# Mutating a minibinder against a DUF3846 domain

The starting design is an 88-residue helical minibinder that rests its second and third helices on the target, a DUF3846 domain-containing protein from Enterobacteriaceae.

Target sequence: MALLISADDRITRLSPLDLEGSRDNDGAFSLADMQQLVGGYIEAVKLNPVIVHENIRYCWLIINEEGKLLSLPVNKNATLLVKSVISPGDYIVGNALMLEETEFQ

Starting binder: MSRREILSRELDFAERQVRERAFEGDYRALKRRLVDALLNAGVSPEEARAAIRAFRRVARRPPDEITEEDREAFLAASRRLRRKHLGQ

Here is the predicted structure of the unmutated complex.
């Protein structure tokens, strides 16, 4: 079960099984669905160490590859959740999708 | 250091890594340095996107999958940036 963190502070749980384009993708999100969720090309950030939130272990952060160049809004919730992994002073923009190990191929 | 001097330094660094097919850091960190330098120097978002896409084609691929066309695309983009924004 993935975590979709929108830049407008909405946090939604989401499964690949909830999306027609990902339903038959071996428990992982399809590229097309991830691109739609973030609004463009994806950047996959390995979460090392993994991030545990509400008893779920997240291994990947999926964000818009060009988000800062598109002036997408700062995602304060995502930035706080992943600050142990990103560089000091860095931040996340746009919608962010946090994935369990098996949800990203 | 001025914003133009910072951009010139960051282009030197990116060009060397692309020429050598050897990247000194994770992709997100390298991209952040280049994006920041481009935008701070007044490069338009559209022009910066073109350069970053060319950089990604090299910096994200295994060294043995990088074509000469991929390398030249970034080096050409870098030369255009230098000419337009740095007078080089």
């Amino acid at each position: 079960m993935a975590l979709l963190i929108s830049a407008d502070d909405r946090i939604t749980r989401l499964s690949p099984l909830d999306l027609e384009g990902s339903r038959d993708n071996d428990g992982a999100f399809s590229l097309a669905d991830m691109q739609q969720l973030v609004g463009g090309y994806i950047e996959a950030v390995k979460l090392n160490p993994v991030i545990v939130h509400e008893n779920i272990r997240y291994c990947w952060l999926i964000i818009n590859e060009e988000g800062k160049l598109l002036s997408l809004p700062v995602n304060k919730n995502a930035t706080l959740l992943v600050k142990s992994v990103i560089s000091p002073g860095d931040y996340i923009v746009g919608n962010a999708l946090m994935l369990e190990e098996t949800e990203f191929q | 250091m001025s914003r133009r001097e910072i951009l010139s330094r960051e282009l030197d660094f990116a060009e060397r890594q692309v020429r050598e097919r050897a990247f000194e850091g994770d992709y997100r960190a390298l991209k952040r340095r280049l994006v920041d330098a481009l935008l701070n120097a007044g490069v338009s978002p559209e022009e910066a996107r073109a350069a970053i896409r060319a950089f990604r084609r090299v910096a994200r691929r295994p060294p043995d999958e990088i074509t000469e066309e991929d390398r030249e695309a970034f080096l050409a983009a870098s030369r255009r940036l230098r000419r337009k924004h740095l007078g080089q």

From helix 2, the binder's Y27, R28, K31 and R32 meet the target's acidic E43, E65 and D90. From helix 3, R49 and R53 pair with target E66, and R56 lies against target E65. Binder V35, L39, R49 and I52 gather around L69, on a short target helix.

All structures and binding effects here are computed, not measured in a laboratory. Each mutant is built from the best binder so far, called the parent, and compared with it.

## 1. R28→K

Q: Binder R28 forms salt bridges with target E43 and D90 and hydrogen-bonds to the target's Y91 backbone. Could you tell me whether R28→K is predicted to improve or spoil binding?

A: It is predicted to spoil it badly, so the parent stays. K28 only grazes target E43 and A44. Binder R32 takes over the bridge to E43, while Y27 and K31 lose bonds to target E65. Lysine probably lacks the reach and broad charged head that let arginine span two acids.

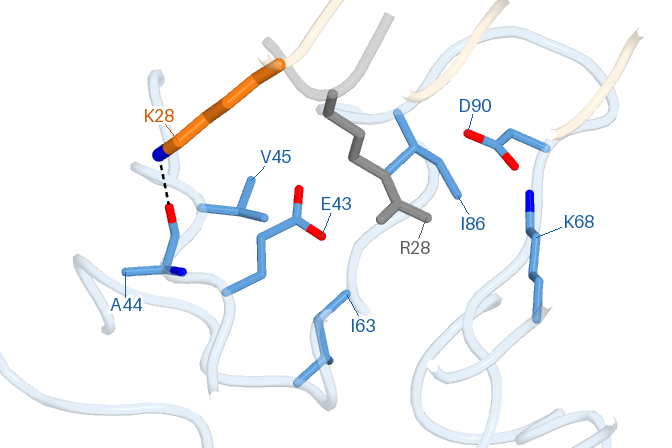
R28→K near target E43, A44 and D90, with the old side chain gray, the new one orange and target residues blue. Here and below, any dashes link polar atoms that lie close in one sampled model; the text follows the consensus of the predictions, so the two can differ.

## 2. K31→A + R49→Y

Q: Binder K31 bridges target E43 and E65, while R49 pairs with target E66 and touches L69 and L70. Evaluate K31→A + R49→Y: better, worse or equivalent?

A: A far worse binder by prediction, with no reliable placement on the target. Removing salt bridges from both helices is the likely cause, though the two effects cannot be separated.

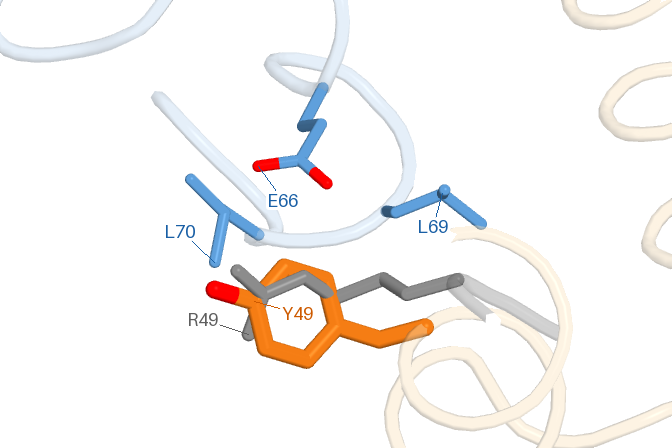
R49→Y with target E66, L69 and L70.

## 3. A48→Y + R56→Q

Q: On helix 3, A48 brushes target L69 and R56 rests on target E65. True or false: A48→Y + R56→Q would boost predicted affinity.

A: False; predicted affinity falls sharply. Y48 packs against L69, but Q56 hardly reaches E65. Binder Y27 and K31 lose bonds to E65, and V35 leaves L69. The ring may displace its neighbours, or the missing charge may loosen the hold on E65.

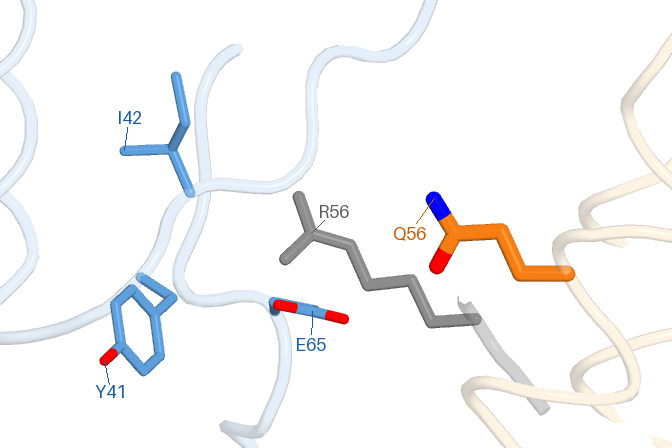
R56→Q with target Y41, I42 and E65.

## 4. R49→L

Q: Binder R49 offers a charge to target E66 and a long stem to target L69 and L70. Rank R49→L against the parent: which is expected to bind more strongly?

A: The parent is. L49 still touches E66 and L69, but cannot form a salt bridge. The binder shifts, its R56 pairs with E66, and its R28 loses target E43 and D90. Nonpolar contact alone seems insufficient to keep the helices in place.

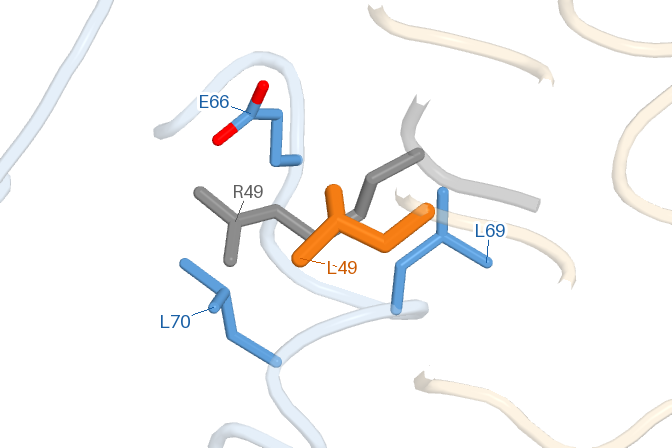
R49→L with target E66, L69 and L70.

## 5. K31→H

Q: Besides its two salt bridges, binder K31 hydrogen-bonds to the backbone of target E65. Is K31→H predicted to bind worse than the parent?

A: Yes, far worse, and the model finds no convincing arrangement. Histidine is shorter and mostly uncharged, so it probably cannot hold the target's E43 and E65 together. This lone mutation shows how much the prediction depends on K31.

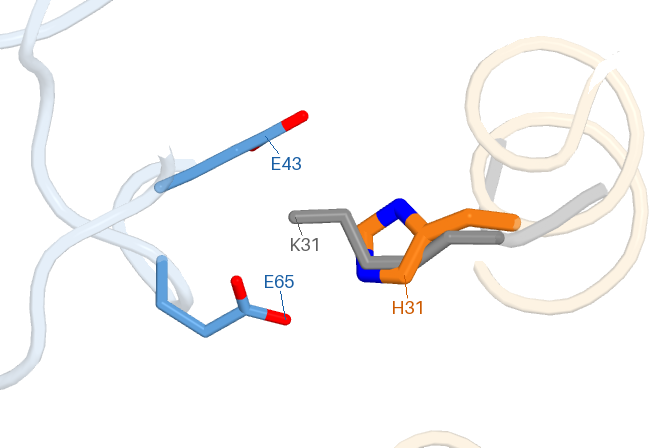
K31→H laid onto the parent's pose, with target E43 and E65.

## 6. K31→R + L39→I

Q: On helix 2, K31 sits between target E43 and E65, and L39 touches target L69. Does K31→R + L39→I tend to help or hurt modelled binding?

A: It hurts modelled binding greatly, leaving the pose uncertain. Positive charge survives, so either arginine's wider head may fit poorly or branched isoleucine may disturb the helix and its packing.

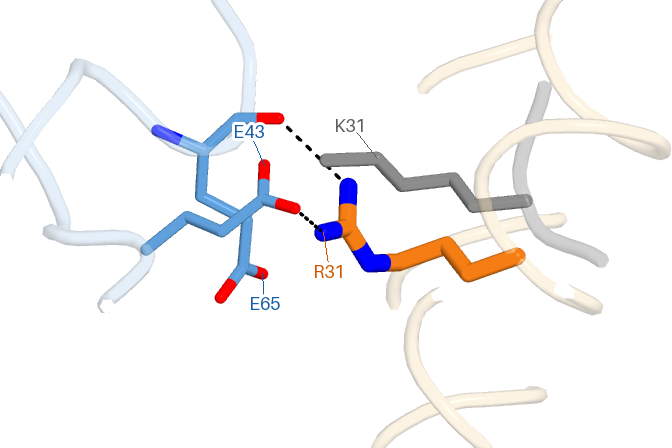
K31→R with target E43 and E65.

## 7. K31→E + R53→L

Q: Binder K31 pairs with target E43 and E65, and R53 with target E66. How does K31→E + R53→L rate: better, worse or equivalent?

A: Much worse in the prediction, with no dependable pose. E31 would put an acid between two acids, and L53 cannot pair with E66. Either could account for the drop.

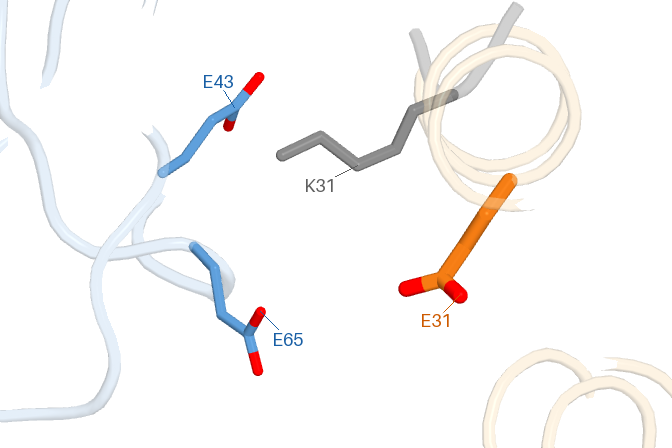
K31→E with target E43 and E65.

## 8. Y27→N + I52→Y

Q: Binder Y27 lies against target E65 and hydrogen-bonds to it, while I52 contacts target L69. True or false: Y27→N + I52→Y would raise computed affinity.

A: False; computed affinity goes down. N27 has no lasting contact, while Y52 bonds to E65 and touches L69. The binder shifts, and its R28 gives up target E43 and D90. A tyrosine reaching E65 from helix 3 apparently cannot stand in for the original arrangement.

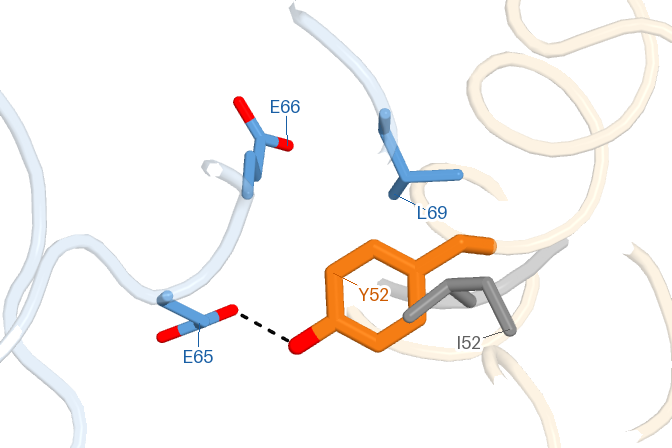
I52→Y with target E65, E66 and L69.

## 9. I52→F + R53→Y

Q: On helix 3, I52 meets target L69 and R53 pairs with target E66. Which should bind more strongly, I52→F + R53→Y or the parent?

A: The parent, by a wide predicted margin; the mutant has no trustworthy pose. Adjacent rings may crowd the interface, and the salt bridge from position 53 is also gone.

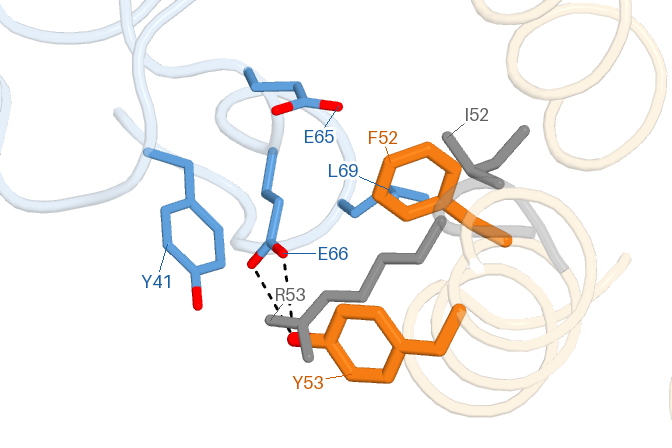
I52→F + R53→Y with target Y41, E65, E66 and L69.

## 10. V35→F

Q: V35, on helix 2, is a small nonpolar neighbour of target L69. Is V35→F a worse binder in the model?

A: Yes, far worse, with no clear modelled pose. Phenylalanine is also nonpolar, so size is the likely problem: its ring may fill the space that L69 needs.

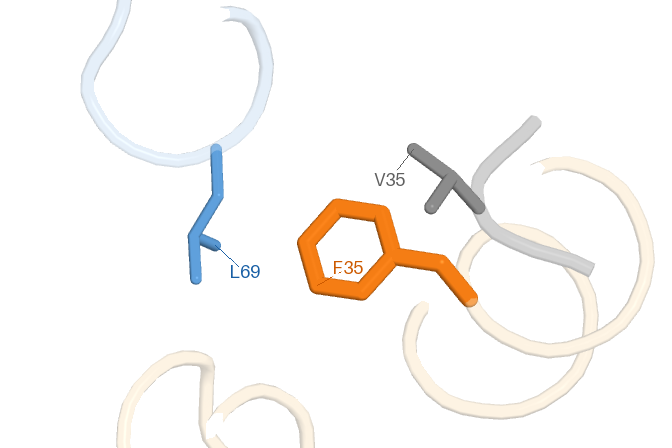
V35→F with target L69.

## 11. D26→P + A73→E

Q: Binder D26, in the loop before helix 2, and A73, on helix 4, make no lasting target contact. Would you say D26→P + A73→E improves or spoils predicted binding?

A: It improves predicted binding, and this mutant becomes the parent. Neither new residue engages the target, so contacts do not explain the gain. Proline might stiffen the loop leading into the binding helix, but neither mutation is tested alone.

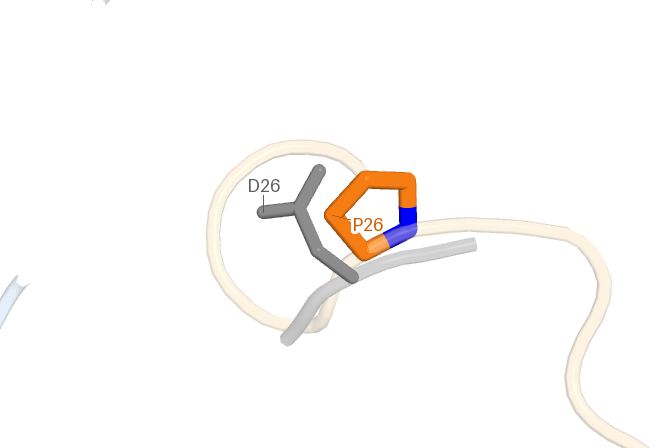
D26→P, with no target residue near enough to show.

## 12. A48→K

Q: Binder A48 sits just at the edge of target L69. Evaluate A48→K: better, worse or equivalent?

A: A far worse predicted binder, which the model cannot place with confidence. Along with the earlier tyrosine, this suggests there is little room for a large side chain here, even one with a charge that suits nearby acids.

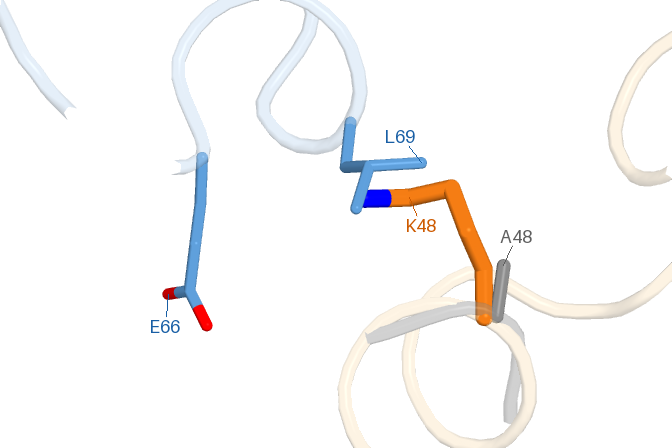
A48→K laid onto the parent's pose, with target E66 and L69.

## 13. I52→M

Q: I52 presents a branched side chain from helix 3 to target L69. True or false: I52→M would boost predicted affinity.

A: True, predicted affinity goes up, and M52 joins P26 and E73 in the parent. The contact is still with L69. Flexible, unbranched methionine may mould to that leucine better than isoleucine or the rings tried earlier, and it generally suits helices well.

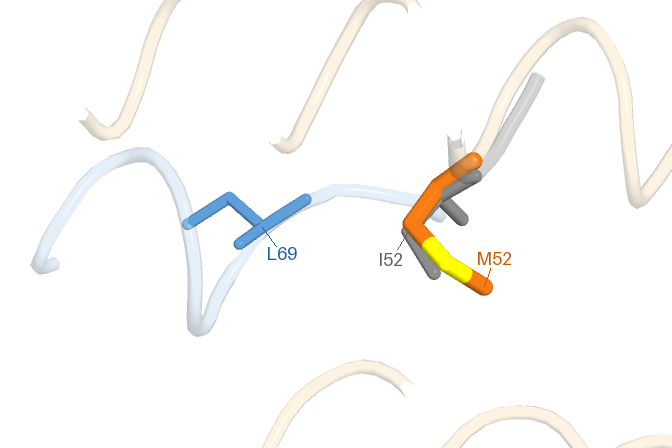
I52→M with target L69.

## 14. R32→K + R49→H

Q: Binder R32 hydrogen-bonds to the backbone of target G89 and lies against D90, while R49 contacts target E66, L69 and L70. Which ranks higher, R32→K + R49→H or the parent?

A: The parent is predicted to bind far more strongly. K32 keeps only the D90 contact, and H49 only L69. Losing the backbone bond and the E66 salt bridge probably matters, and the latter echoes R49→L.

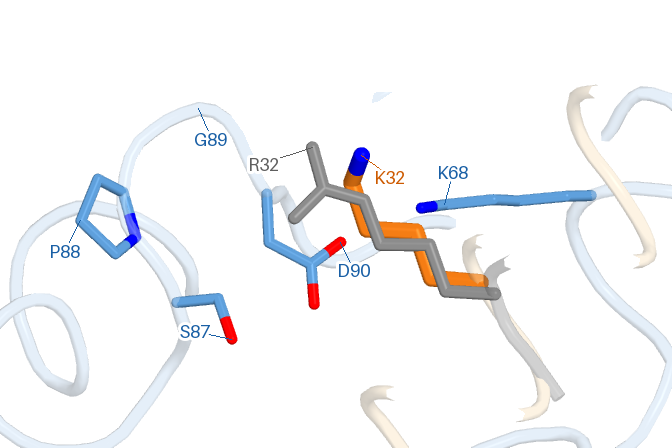
R32→K with target K68, P88, G89 and D90.

## 15. T67→P + H85→N

Q: Binder T67, in a loop, and H85, on helix 4, have no steady hold on the target. Is T67→P + H85→N expected to bind worse than the parent?

A: No, it is predicted to bind better, and both mutations are carried forward. Neither new residue engages the target, yet binder L39 now reaches target K68 and binder A48 settles against target L69. A subtle adjustment of the fold may be responsible, and it could come from either mutation.

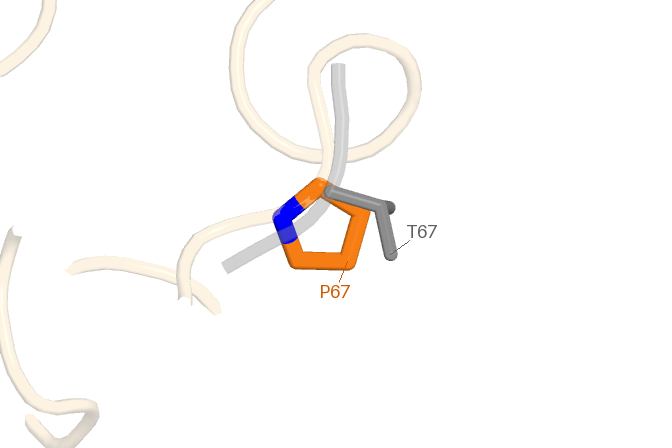
T67→P, with no target residue close by.

## 16. N40→A + E72→R

Q: Binder N40, on helix 2, and E72, on helix 4, lack stable target contacts. Could you say whether N40→A + E72→R helps or harms predicted binding?

A: It seems to do neither in the model, so the parent stays. The new residues also leave the target alone, which probably explains why even a charge reversal is tolerated.

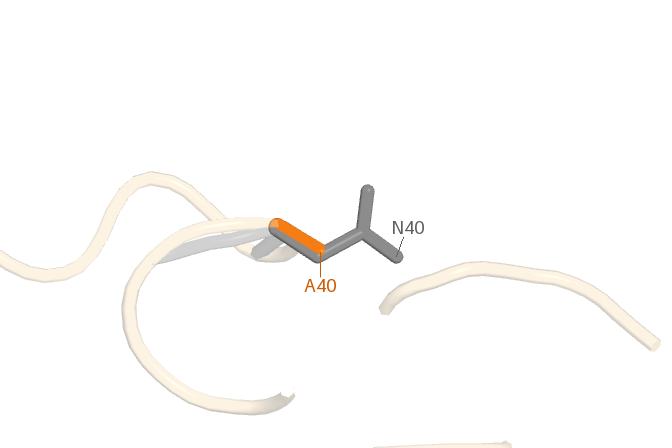
N40→A, with no target residue within drawing range.

## 17. D36→E + Q88→E

Q: Neither D36, on helix 2, nor Q88, at the binder's tail, holds a target contact. Is D36→E + Q88→E better, worse or equivalent?

A: About equivalent by prediction, and it is not kept. Neither glutamate finds a target partner. Binder L39 loses its contact with target K68, which suggests that contact contributes little.

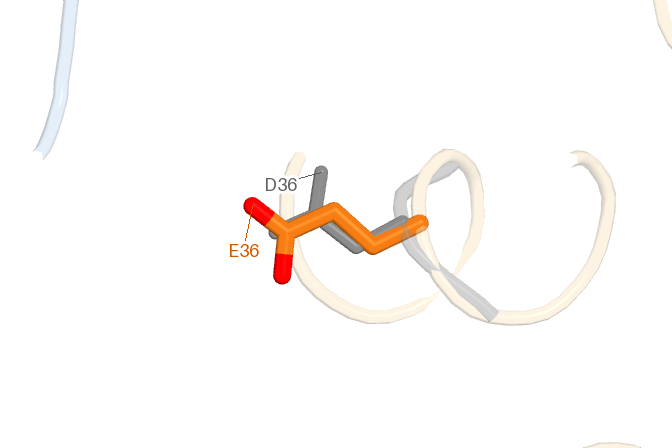
D36→E, with no target residue near enough to show.

## 18. R56→E

Q: In the current parent, R56 on helix 3 both rests on target E65 and forms a salt bridge with it. True or false: R56→E would raise modelled affinity.

A: False; modelled affinity drops steeply, and no reliable pose emerges. Attraction to E65 presumably turns into repulsion. Together with the earlier glutamine, this points to a need for positive charge here.

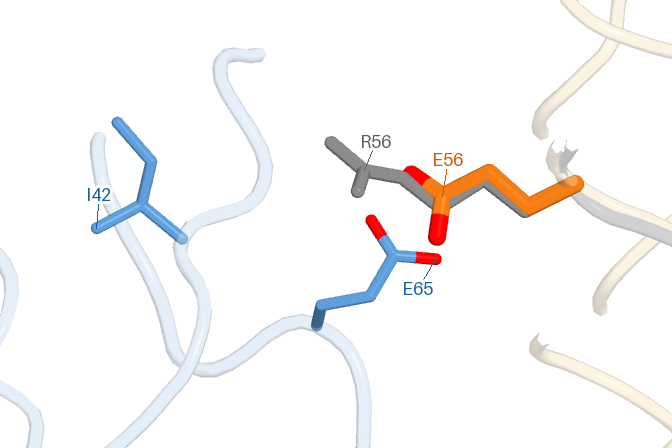
R56→E laid onto the parent's pose, with target I42 and E65.

## 19. A76→E

Q: Binder A76, on helix 4, makes no sustained target contact. Rank A76→E against the parent: which is predicted to bind more strongly?

A: Neither; the predictions look equivalent, so the parent stays. E76 also makes no steady contact, and its charge is probably too far from the target's acids to matter.

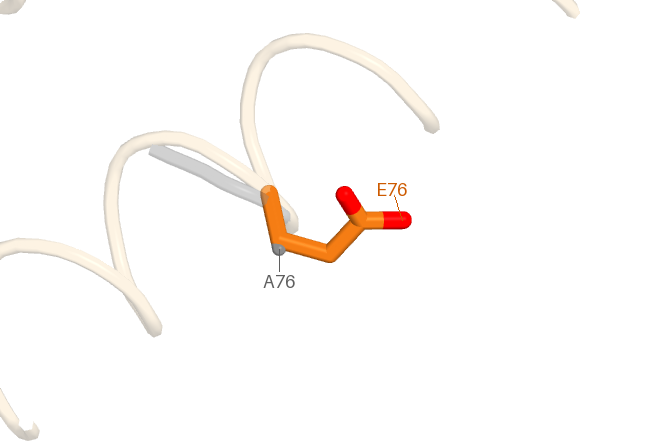
A76→E, with no target residue close by.

## The resulting design

The best design is mutant 15, carrying D26→P + I52→M + T67→P + A73→E + H85→N. It is predicted to bind far better than the start, with a confidently modelled interface.

Final binder: MSRREILSRELDFAERQVRERAFEGPYRALKRRLVDALLNAGVSPEEARAAMRAFRRVARRPPDEIPEEDREEFLAASRRLRRKNLGQ

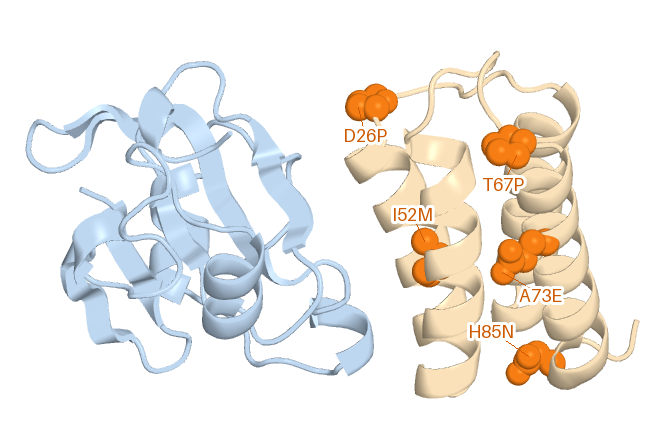
The final complex, with the target pale blue, the binder pale orange and the mutated side chains as orange spheres.

## What this target wants

The predictions favor long, positive side chains facing the target's acids: binder R28 for E43 and D90, K31 for E43 and E65, R49 and R53 for E66, and R56 for E65. Single mutations support the importance of positions 28, 31, 49 and 56, and at 28 even lysine falls well short. Binder Y27 and R32 add hydrogen bonds to target E65 and the P88–G89 backbone, though they, like R53, are only changed alongside other residues.

Around target L69, the predictions favor a close nonpolar fit: small V35 and A48, with L39 and flexible M52. They disfavor aromatic rings in this cluster, lysine at 48, and neutral or acidic replacements for the binder's salt-bridging residues.

Positions outside the interface are more tolerant, and two pairs of mutations there, each including a loop proline, improve predicted binding. Overall, the predictions favor preserving the charged contacts while refining the fit around L69 and the fold that supports it.